Reshaping an antibody against an IrrE N-terminal-like domain

The target is an IrrE N-terminal-like domain-containing protein from Streptosporangium, possibly just one domain of it. The site spans a loop near the N-terminus and neighbouring helices, with both charged and hydrophobic side chains.

Target sequence: MRLPVQDGGWDRSPGVYDPVARRIGVGTVPSPSVSVCGHELGHACDHMDGFPSRAQLWAGLHRQCADHLASPYREDAGELFAECFACVLTRRVTRLIRLLGDEARAEGVYHWLSGRYGIG

Starting antibody Fv: VH: QVQLQESGGGLVQPRGSLKLSCAASGFRFRSTIMNWVRQAPGKGLEWVARIDSKKKNYATYYADSVRDRFTISRDDSQSMLYLQMNNLKTEDTGIYYCVRHNALIGFDYWGQGTTLTVSS VL: DIQLTQSPSSLAVSAGEKVTMNCKSSQNLLDSDYKLSALAWYRQKPGQSPKLLIYWASNRESGVPDRFTGSGSGTDFTLTISSVQAEDLAVYYCKQSLSGPTFGGGTKLEIK

In silico complex, binder last:
């Protein structure tokens, strides 16, 4: 079995969406935050840590998710960062998967945030 | 905390078979891409096999050197990763690492390894 | 297959010195979404399993000291240790993950 044909890195999982079955990815309908306080803490951590949400890693993640994301996350990587932070802080892994559109992507983000900020 | 513990290594004659196991804990194993990587004595590292999550239909990938001889598998209910190795060759001798695959950053957690020796 | 060539194969330095080691890829490693090179650095201390140091060419993994810096893009990459310490005795491997992952042959760092 050869690797799936995909432009980009091996570490990425192929898309998990079934656009026929669910169609309407979670990203086409805005969702309220899983935790308003957690979301705002996410913004604070982003600020105090020098805005990793704007750095190349999170910019790349944001581009990778672009077709899946709903507002305000599609337009604002800082909002995406803060909501991912809130999901990890509250251990809402299923919500993180829906937000990011891919199970392996969500696990990667979960571990990154857990390791960097000691949450989750 | 994340733990990966390999077992099942030993001394095997050429053309023999052996099954390695890896017990995982401290993360959502069922949602995580897993790999085996090996290292021949005094040599560098070689990726061996990958298995994706159930949502990706447990897709498997193999290095050419082991294709058709090795089978990677997993048991999500027990958080176990396996490597069935058949028709073993002296070139297969080495330390075998169970490796967690973070889809965002790569091979972010490695077990301690288990040693396979293939010798007549 | 994407080949990675590391240099030097080994070196020995005194504690406190700056160390630079190189990894060259047979193909450009640029990821189209991340706009970053799919290149990582791992450290393997004697008798231990590898540990991730640097991912996407220049991002330090959590818990890795600031003295470790990854740089480069495309095909040419560098790991720099700004002030080597005794515990940095190890073999250092680069890994590409643009395709089926491959590792460089390693650079062995010894401390005098």
């Amino acid at each position: 079995m050869r690797l799936p044909v995909q432009d980009g890195g091996w570490d990425r999982s192929p898309g998990v969406y079934d656009p026929v079955a669910r169609r309407i990815g979670v990203g086409t309908v805005p969702s309220p935050s899983v935790s308003v306080c957690g979301h705002e803490l996410g913004h604070a951590c982003d600020h105090m840590d020098g805005f990793p949400s704007r750095a190349q890693l999170w910019a790349g993640l944001h581009r990778q998710c672009a077709d899946h994301l709903a507002s305000p996350y599609r337009e604002d990587a800082g909002e995406l960062f803060a909501e991912c932070f809130a999901c990890v802080l509250t251990r809402r892994v299923t919500r993180l998967i829906r937000l990011l559109g891919d199970e392996a992507r969500a696990e990667g983000v979960y571990h990154w945030l857990s390791g960097r900020y000691g949450i989750g | 905390q994340v733990q990966l513990q390999e077992s099942g290594g030993g001394l095997v004659q050429p053309r023999g078979s052996l099954k390695l196991s890896c017990a995982a804990s401290g993360f959502r194993f069922r949602s995580t891409i897993m790999n085996w990587v090996r290292q021949a004595p005094g040599k560098g590292l070689e990726w061996v096999a990958r298995i994706d999550s159930k949502k990706k239909n447990y897709a498997t990938y193999y290095a050419d050197s082991v294709r058709d001889r090795f089978t990677i598998s997993r048991d999500d209910s027990q958080s176990m990763l396996y490597l069935q190795m058949n028709n073993l060759k002296t070139e297969d001798t080495g330390i075998y690492y169970c490796v967690r695959h973070n889809a965002l950053i790569g091979f972010d957690y490695w077990g301690q390894g288990t040693t396979l020796t293939v010798s007549s | 297959d994407i080949q990675l060539t590391q240099s030097p194969s080994s070196l020995a330095v005194s504690a406190g010195e700056k160390v630079t080691m190189n990894c060259k890829s047979s193909q450009n490693l640029l990821d189209s979404d991340y706009k970053l090179s799919a290149l990582a650095w791992y450290r393997q201390k004697p008798g231990q399993s590898p540990k991730l140091l640097i991912y996407w060419a220049s991002n330090r993994e959590s818990g890795v000291p600031d003295r470790f810096t990854g740089s480069g893009s495309g095909t040419d990459f560098t790991l720099t240790i700004s002030s080597v310490q005794a515990e940095d005795l190890a073999v250092y491997y680069c890994k590409q993950s643009l395709s089926g992952p491959t590792f460089g042959g390693g650079t062995k760092l010894e401390i005098k």

Numbering runs sequentially along each chain, not by an antibody scheme. All structures and outcomes are computed rather than measured, with each effect judged by comparing modelled interfaces. Each mutant is compared with the parent, the best design so far.

1. What happens with heavy-chain Arg28Thr plus light-chain Tyr34Phe? Prediction: the mutant ranks far lower, and the parent stays. Arg28, in CDR-H1, lies against target Val93 and forms a salt bridge with Glu107. Tyr34, in CDR-L1, touches target Arg12, Leu57, Gly60 and Leu61 and hydrogen-bonds to Gln64. The mutant cannot be placed reliably. Losing either the charge or the hydroxyl could be responsible.

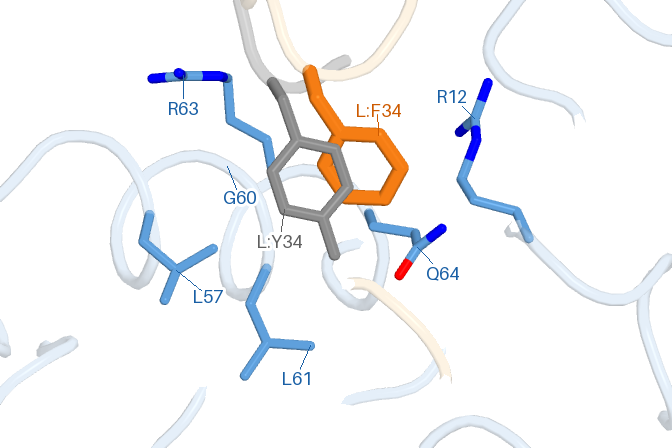
Light-chain Tyr34Phe overlaid on the parent's pose near target Leu57, Leu61 and Gln64, with the old side chain gray, the new one orange and target residues blue. Dashes in these pictures mark polar contacts in a single prediction; some don't hold up in repeat predictions, and the text doesn't count them.

2. How does heavy-chain Phe27Gln fare? Prediction: it binds much worse and is dropped. This CDR-H1 phenylalanine only grazes target His111, yet the mutant has no dependable pose. So small a contact hardly explains the loss; the ring may instead support the loop's shape.

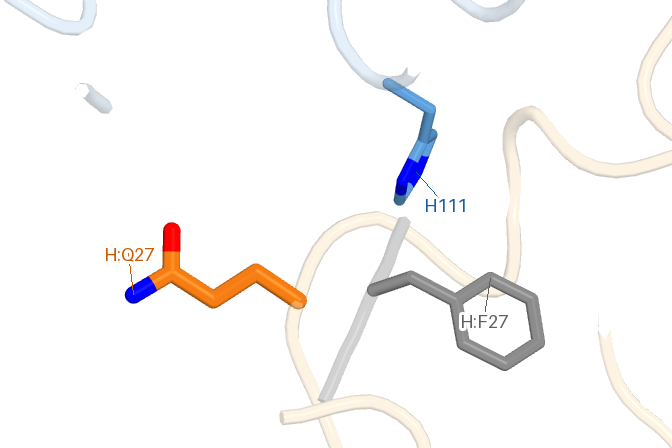
Heavy-chain Phe27Gln beside target His111.

3. What does heavy-chain Ser53Leu do? Prediction: this mutant ranks higher and becomes the parent. The CDR-H2 serine scarcely reaches target Glu103, whereas leucine rests against both Glu103 and Ala104. A few contacts shift elsewhere, but the likely benefit is nonpolar packing against the alanine and the glutamate's carbon stem.

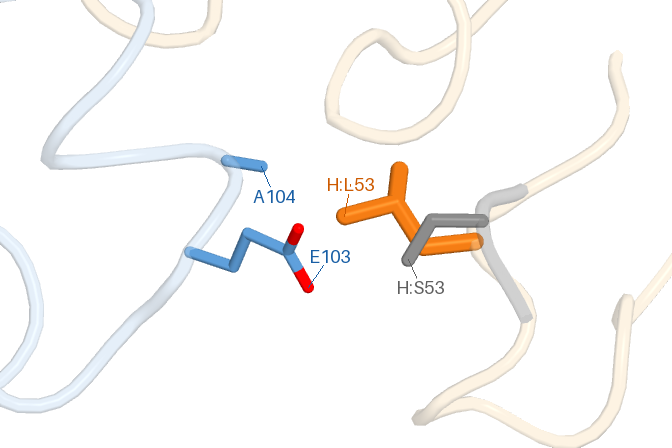
Heavy-chain Ser53Leu with target Glu103 and Ala104.

4. What about light-chain Tyr34His with Tyr55Val? Prediction: the pair binds far worse and is discarded. Histidine keeps the backbone hydrogen bond to target Arg63 but loses contact with Leu57 and Leu61, along with the hydrogen bond to Gln64. In the framework, valine gives up Tyr55's contact with target Leu57 and its hydrogen bond to Trp112. Both smaller residues probably uncover the same hydrophobic patch, though their effects cannot be separated.

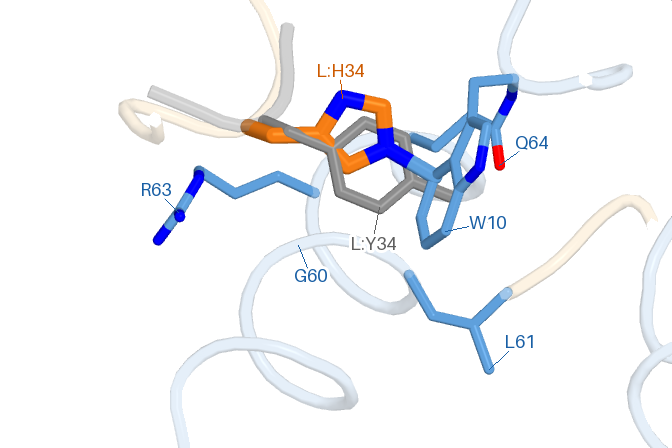
Light-chain Tyr34His near target Gly60, Leu61 and Gln64, with the parent overlaid on the mutant's pose.

5. How do heavy-chain Lys56Glu and Ile105Tyr work together? Prediction: the ranking falls steeply, so neither is kept. Lys56, in CDR-H2, forms a salt bridge with target Asp102, while Ile105, in CDR-H3, just brushes Trp112. No reliable pose emerges for the mutant. Glutamate may repel Asp102, tyrosine may crowd the interface, or both.

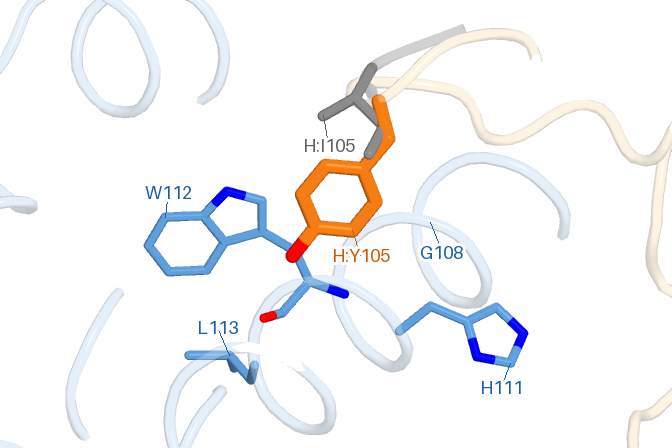
Heavy-chain Ile105Tyr overlaid on the parent's pose near target His111 and Trp112.

6. What follows from heavy-chain Leu53Tyr? Prediction: binding is weaker, and leucine stays. Tyrosine keeps the contact with target Ala104 and hydrogen-bonds to Asp102, but no longer lies against Glu103. Two salt bridges also disappear, from heavy-chain Arg28 to target Glu107 and from heavy-chain Lys56 to target Asp102. The larger ring seems to disturb the surrounding fit.

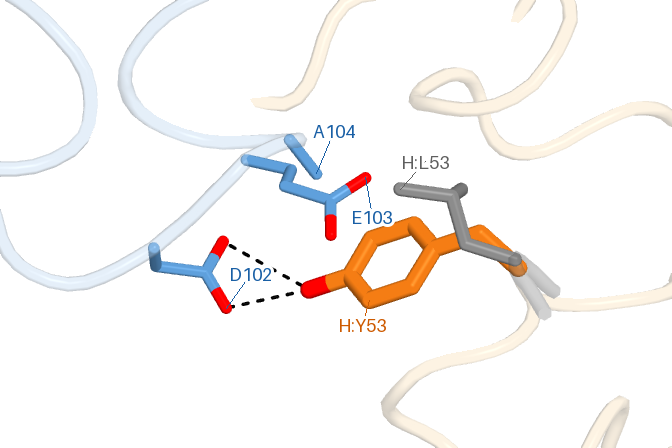
Heavy-chain Leu53Tyr with target Asp102, Glu103 and Ala104.

7. What comes of heavy-chain Lys55Ser plus light-chain Asp33Ile? Prediction: the mutant binds better, and both substitutions carry forward. In CDR-H2, serine hydrogen-bonds to target Glu103, which lysine hardly touched. In CDR-L1, isoleucine retains the backbone hydrogen bond to target Arg63 and adds packing against Asp7, Arg12, Arg63 and Gln64, plausibly along their carbon portions. Either change could account for the gain.

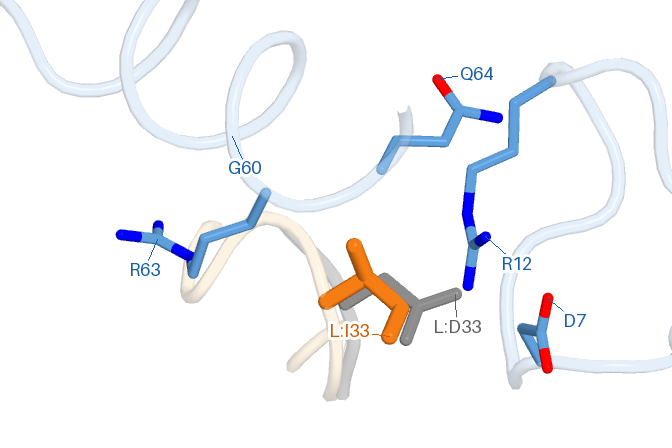
Light-chain Asp33Ile among target Asp7, Arg12, Arg63 and Gln64, with the parent overlaid on the mutant's pose.

8. Does heavy-chain Ser55Asn change anything? Prediction: it ranks about level with the parent, which keeps serine. Asparagine preserves the hydrogen bond to target Glu103 and adds one to Asp18. The extra bond may merely replace one made with water.

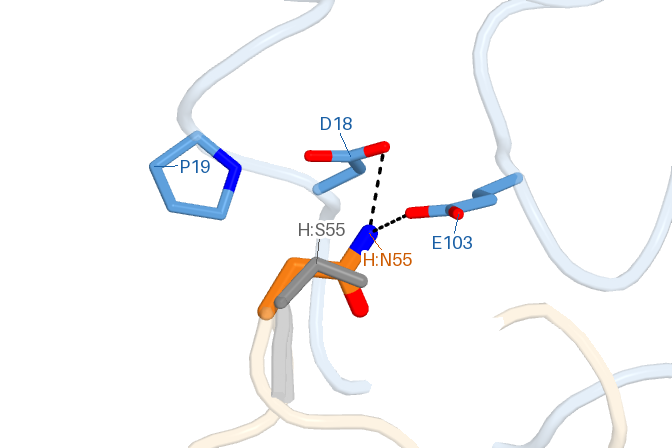
Heavy-chain Ser55Asn with target Asp18 and Glu103.

9. How about heavy-chain Asn35Ser? Prediction: binding is essentially unchanged, and the parent stands. Neither side chain makes a consistent target contact from this CDR-H1 position, which probably explains the tolerance.

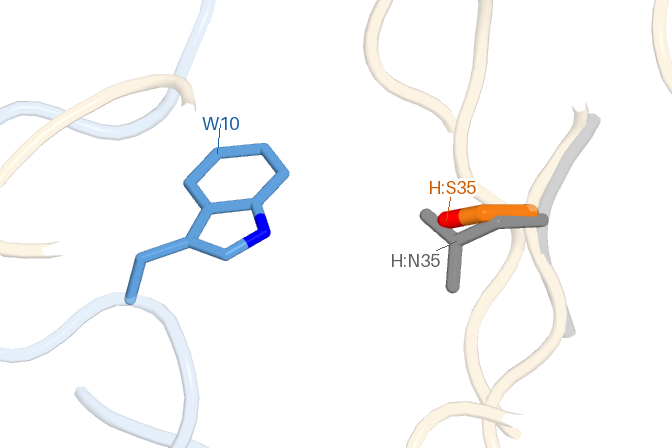
Heavy-chain Asn35Ser near target Trp10.

10. What is the effect of light-chain Leu98Lys? Prediction: the two designs rank about equally, so leucine remains. It only skims the target's N-terminal loop from CDR-L3. Lysine touches target Gly8 and makes backbone-to-backbone hydrogen bonds with Gly8 and Gly9, but its charge finds no partner.

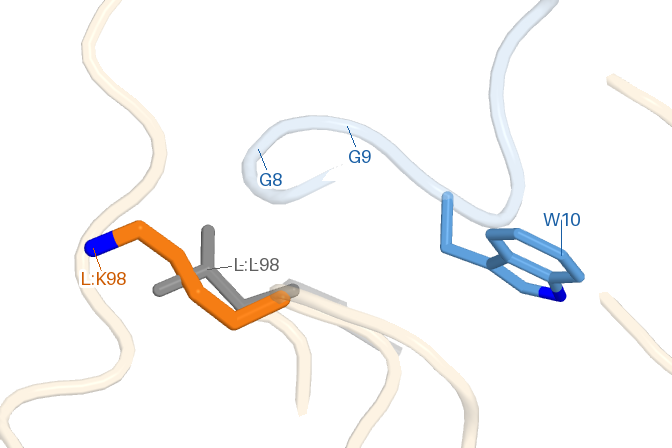
Light-chain Leu98Lys beside target Gly8, Gly9 and Trp10.

11. Where does heavy-chain Ser31Phe land? Prediction: it outranks the parent and replaces it. This CDR-H1 substitution sacrifices a hydrogen bond to target Glu103, but the ring still lies against Glu103 and Glu107 and now reaches Ile97. Nearby, heavy-chain Arg28 gains a backbone hydrogen bond to target Glu107. Covering hydrophobic surface appears to be worth more than the serine's polar contact.

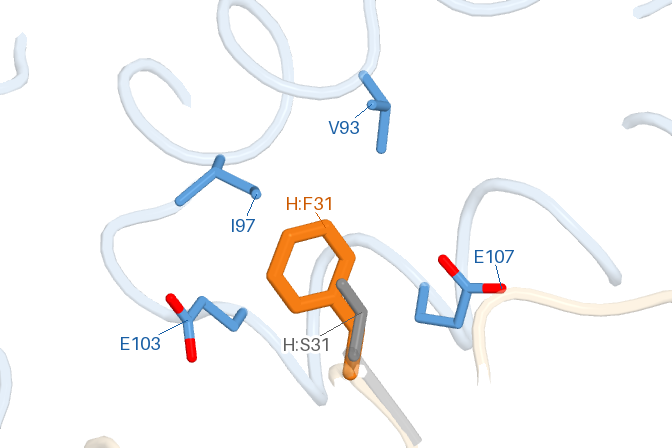
Heavy-chain Ser31Phe with target Ile97, Glu103 and Glu107.

12. What does heavy-chain Leu104Phe bring? Prediction: it binds about as well, and is not adopted. From CDR-H3, leucine nestles among target Leu57, Leu61, Val109 and Trp112. Phenylalanine keeps these neighbours and adds Trp58 and Gly108. The pocket apparently has room for a ring but is already well served by leucine.

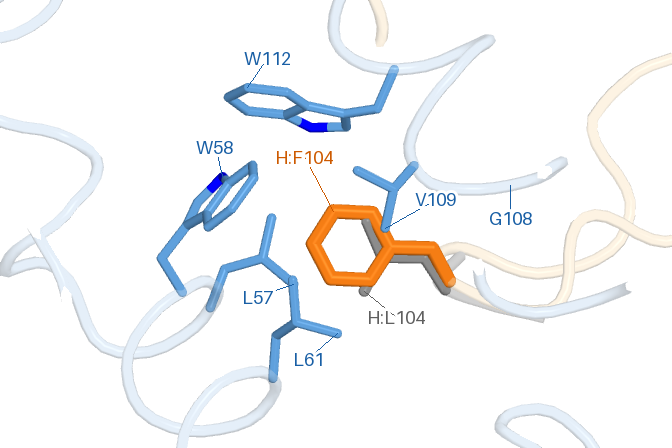
Heavy-chain Leu104Phe among target Leu57, Trp58, Leu61, Val109 and Trp112.

13. What happens when heavy-chain Leu53Asp joins light-chain Ser99Asn? Prediction: the mutant ranks lower and is set aside. Aspartate trades packing on target Glu103 and Ala104 for a negative charge close to Glu103, and heavy-chain Ser55 loses its hydrogen bond to that glutamate. CDR-L3 position 99 grazes target Trp10 either way. Repulsion and lost packing are the likelier causes, though neither substitution is tested alone.

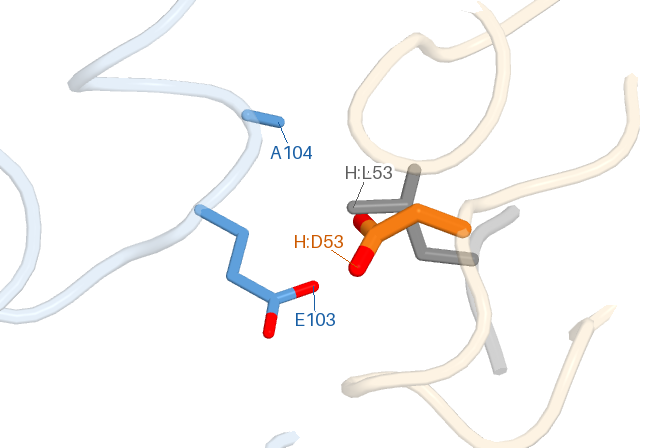
Heavy-chain Leu53Asp with target Glu103 and Ala104.

14. How does heavy-chain Leu104Gly compare? Prediction: binding is far weaker, so leucine is retained. Glycine has no side chain to set among target Leu57, Leu61, Val109 and Trp112, and the mutant's placement becomes uncertain. Since phenylalanine is tolerated, this pocket seems to need hydrophobic bulk; glycine may also loosen the loop.

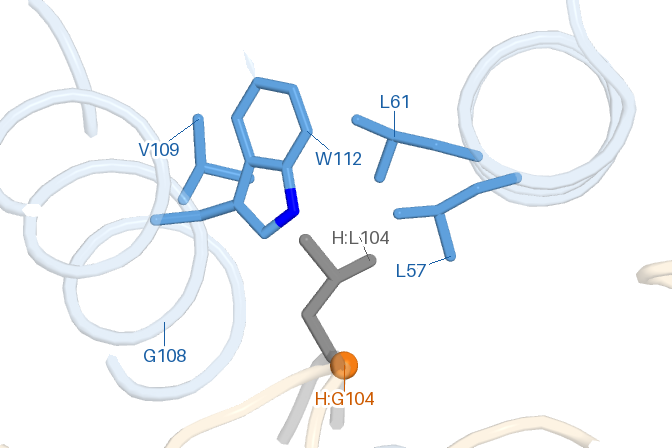
Heavy-chain Leu104Gly overlaid on the parent's pose among target Leu57, Leu61, Val109 and Trp112.

15. What about heavy-chain Ala59Asp with light-chain Lys35Ile? Prediction: the ranking barely moves, and the parent stays. CDR-H2 position 59 has no lasting target contact as either residue. In CDR-L1, isoleucine loses lysine's contact with target Arg63 but keeps the backbone hydrogen bond to Gln56, which may be what matters here.

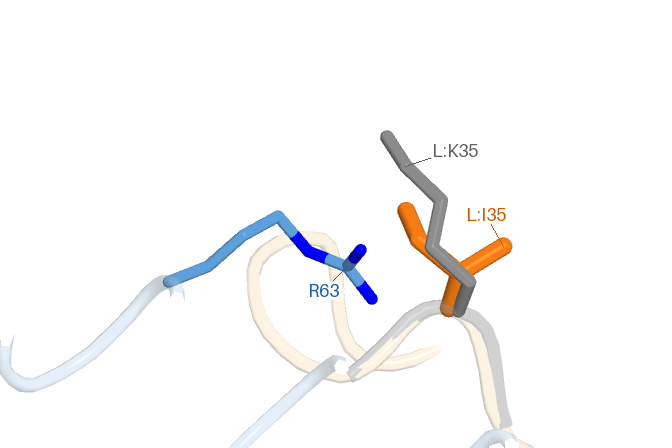
Light-chain Lys35Ile beside target Arg63.

The best design is mutant 11, carrying heavy-chain Ser31Phe, Ser53Leu and Lys55Ser with light-chain Asp33Ile. It is predicted to bind far better than the starting antibody, and its interface is modelled with confidence.

Final sequence: VH: QVQLQESGGGLVQPRGSLKLSCAASGFRFRFTIMNWVRQAPGKGLEWVARIDLKSKNYATYYADSVRDRFTISRDDSQSMLYLQMNNLKTEDTGIYYCVRHNALIGFDYWGQGTTLTVSS VL: DIQLTQSPSSLAVSAGEKVTMNCKSSQNLLDSIYKLSALAWYRQKPGQSPKLLIYWASNRESGVPDRFTGSGSGTDFTLTISSVQAEDLAVYYCKQSLSGPTFGGGTKLEIK

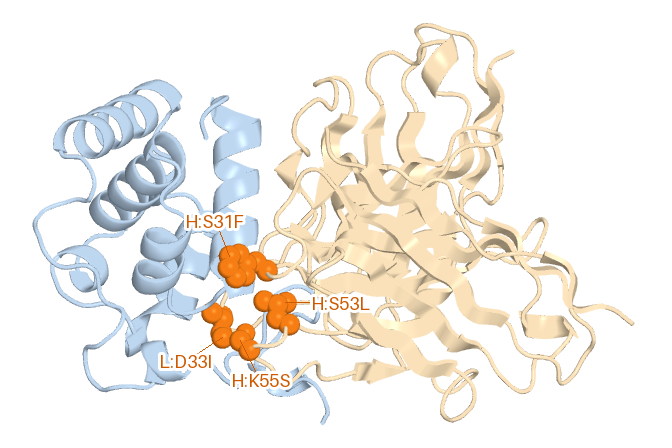
The final complex, with the target pale blue, the antibody pale orange and side chains that differ from the start as orange spheres.

So what does this target want? The predictions favor a bulky hydrophobic residue, leucine or phenylalanine, at heavy-chain 104, filling the pocket between target Leu57, Leu61, Val109 and Trp112. Around target Ile97, Glu103 and Ala104, they favor phenylalanine at heavy-chain 31 and leucine at 53. A small hydrogen-bond donor at heavy-chain 55 and isoleucine at light-chain 33 help as a pair.

They also favor keeping heavy-chain Phe27 and, on evidence from paired substitutions only, heavy-chain Arg28 and Lys56 opposite the target's acids and light-chain Tyr34 and Tyr55 beside its hydrophobic patch. Target Trp10 and Asp11 are held by heavy-chain Trp47, Arg50 and His101 and light-chain Lys95 and Ser97, though these positions go untested. The changes to avoid, by these predictions, are emptying the pocket, placing tyrosine at heavy-chain 53 and, probably, bringing negative charge near target Asp102 or Glu103.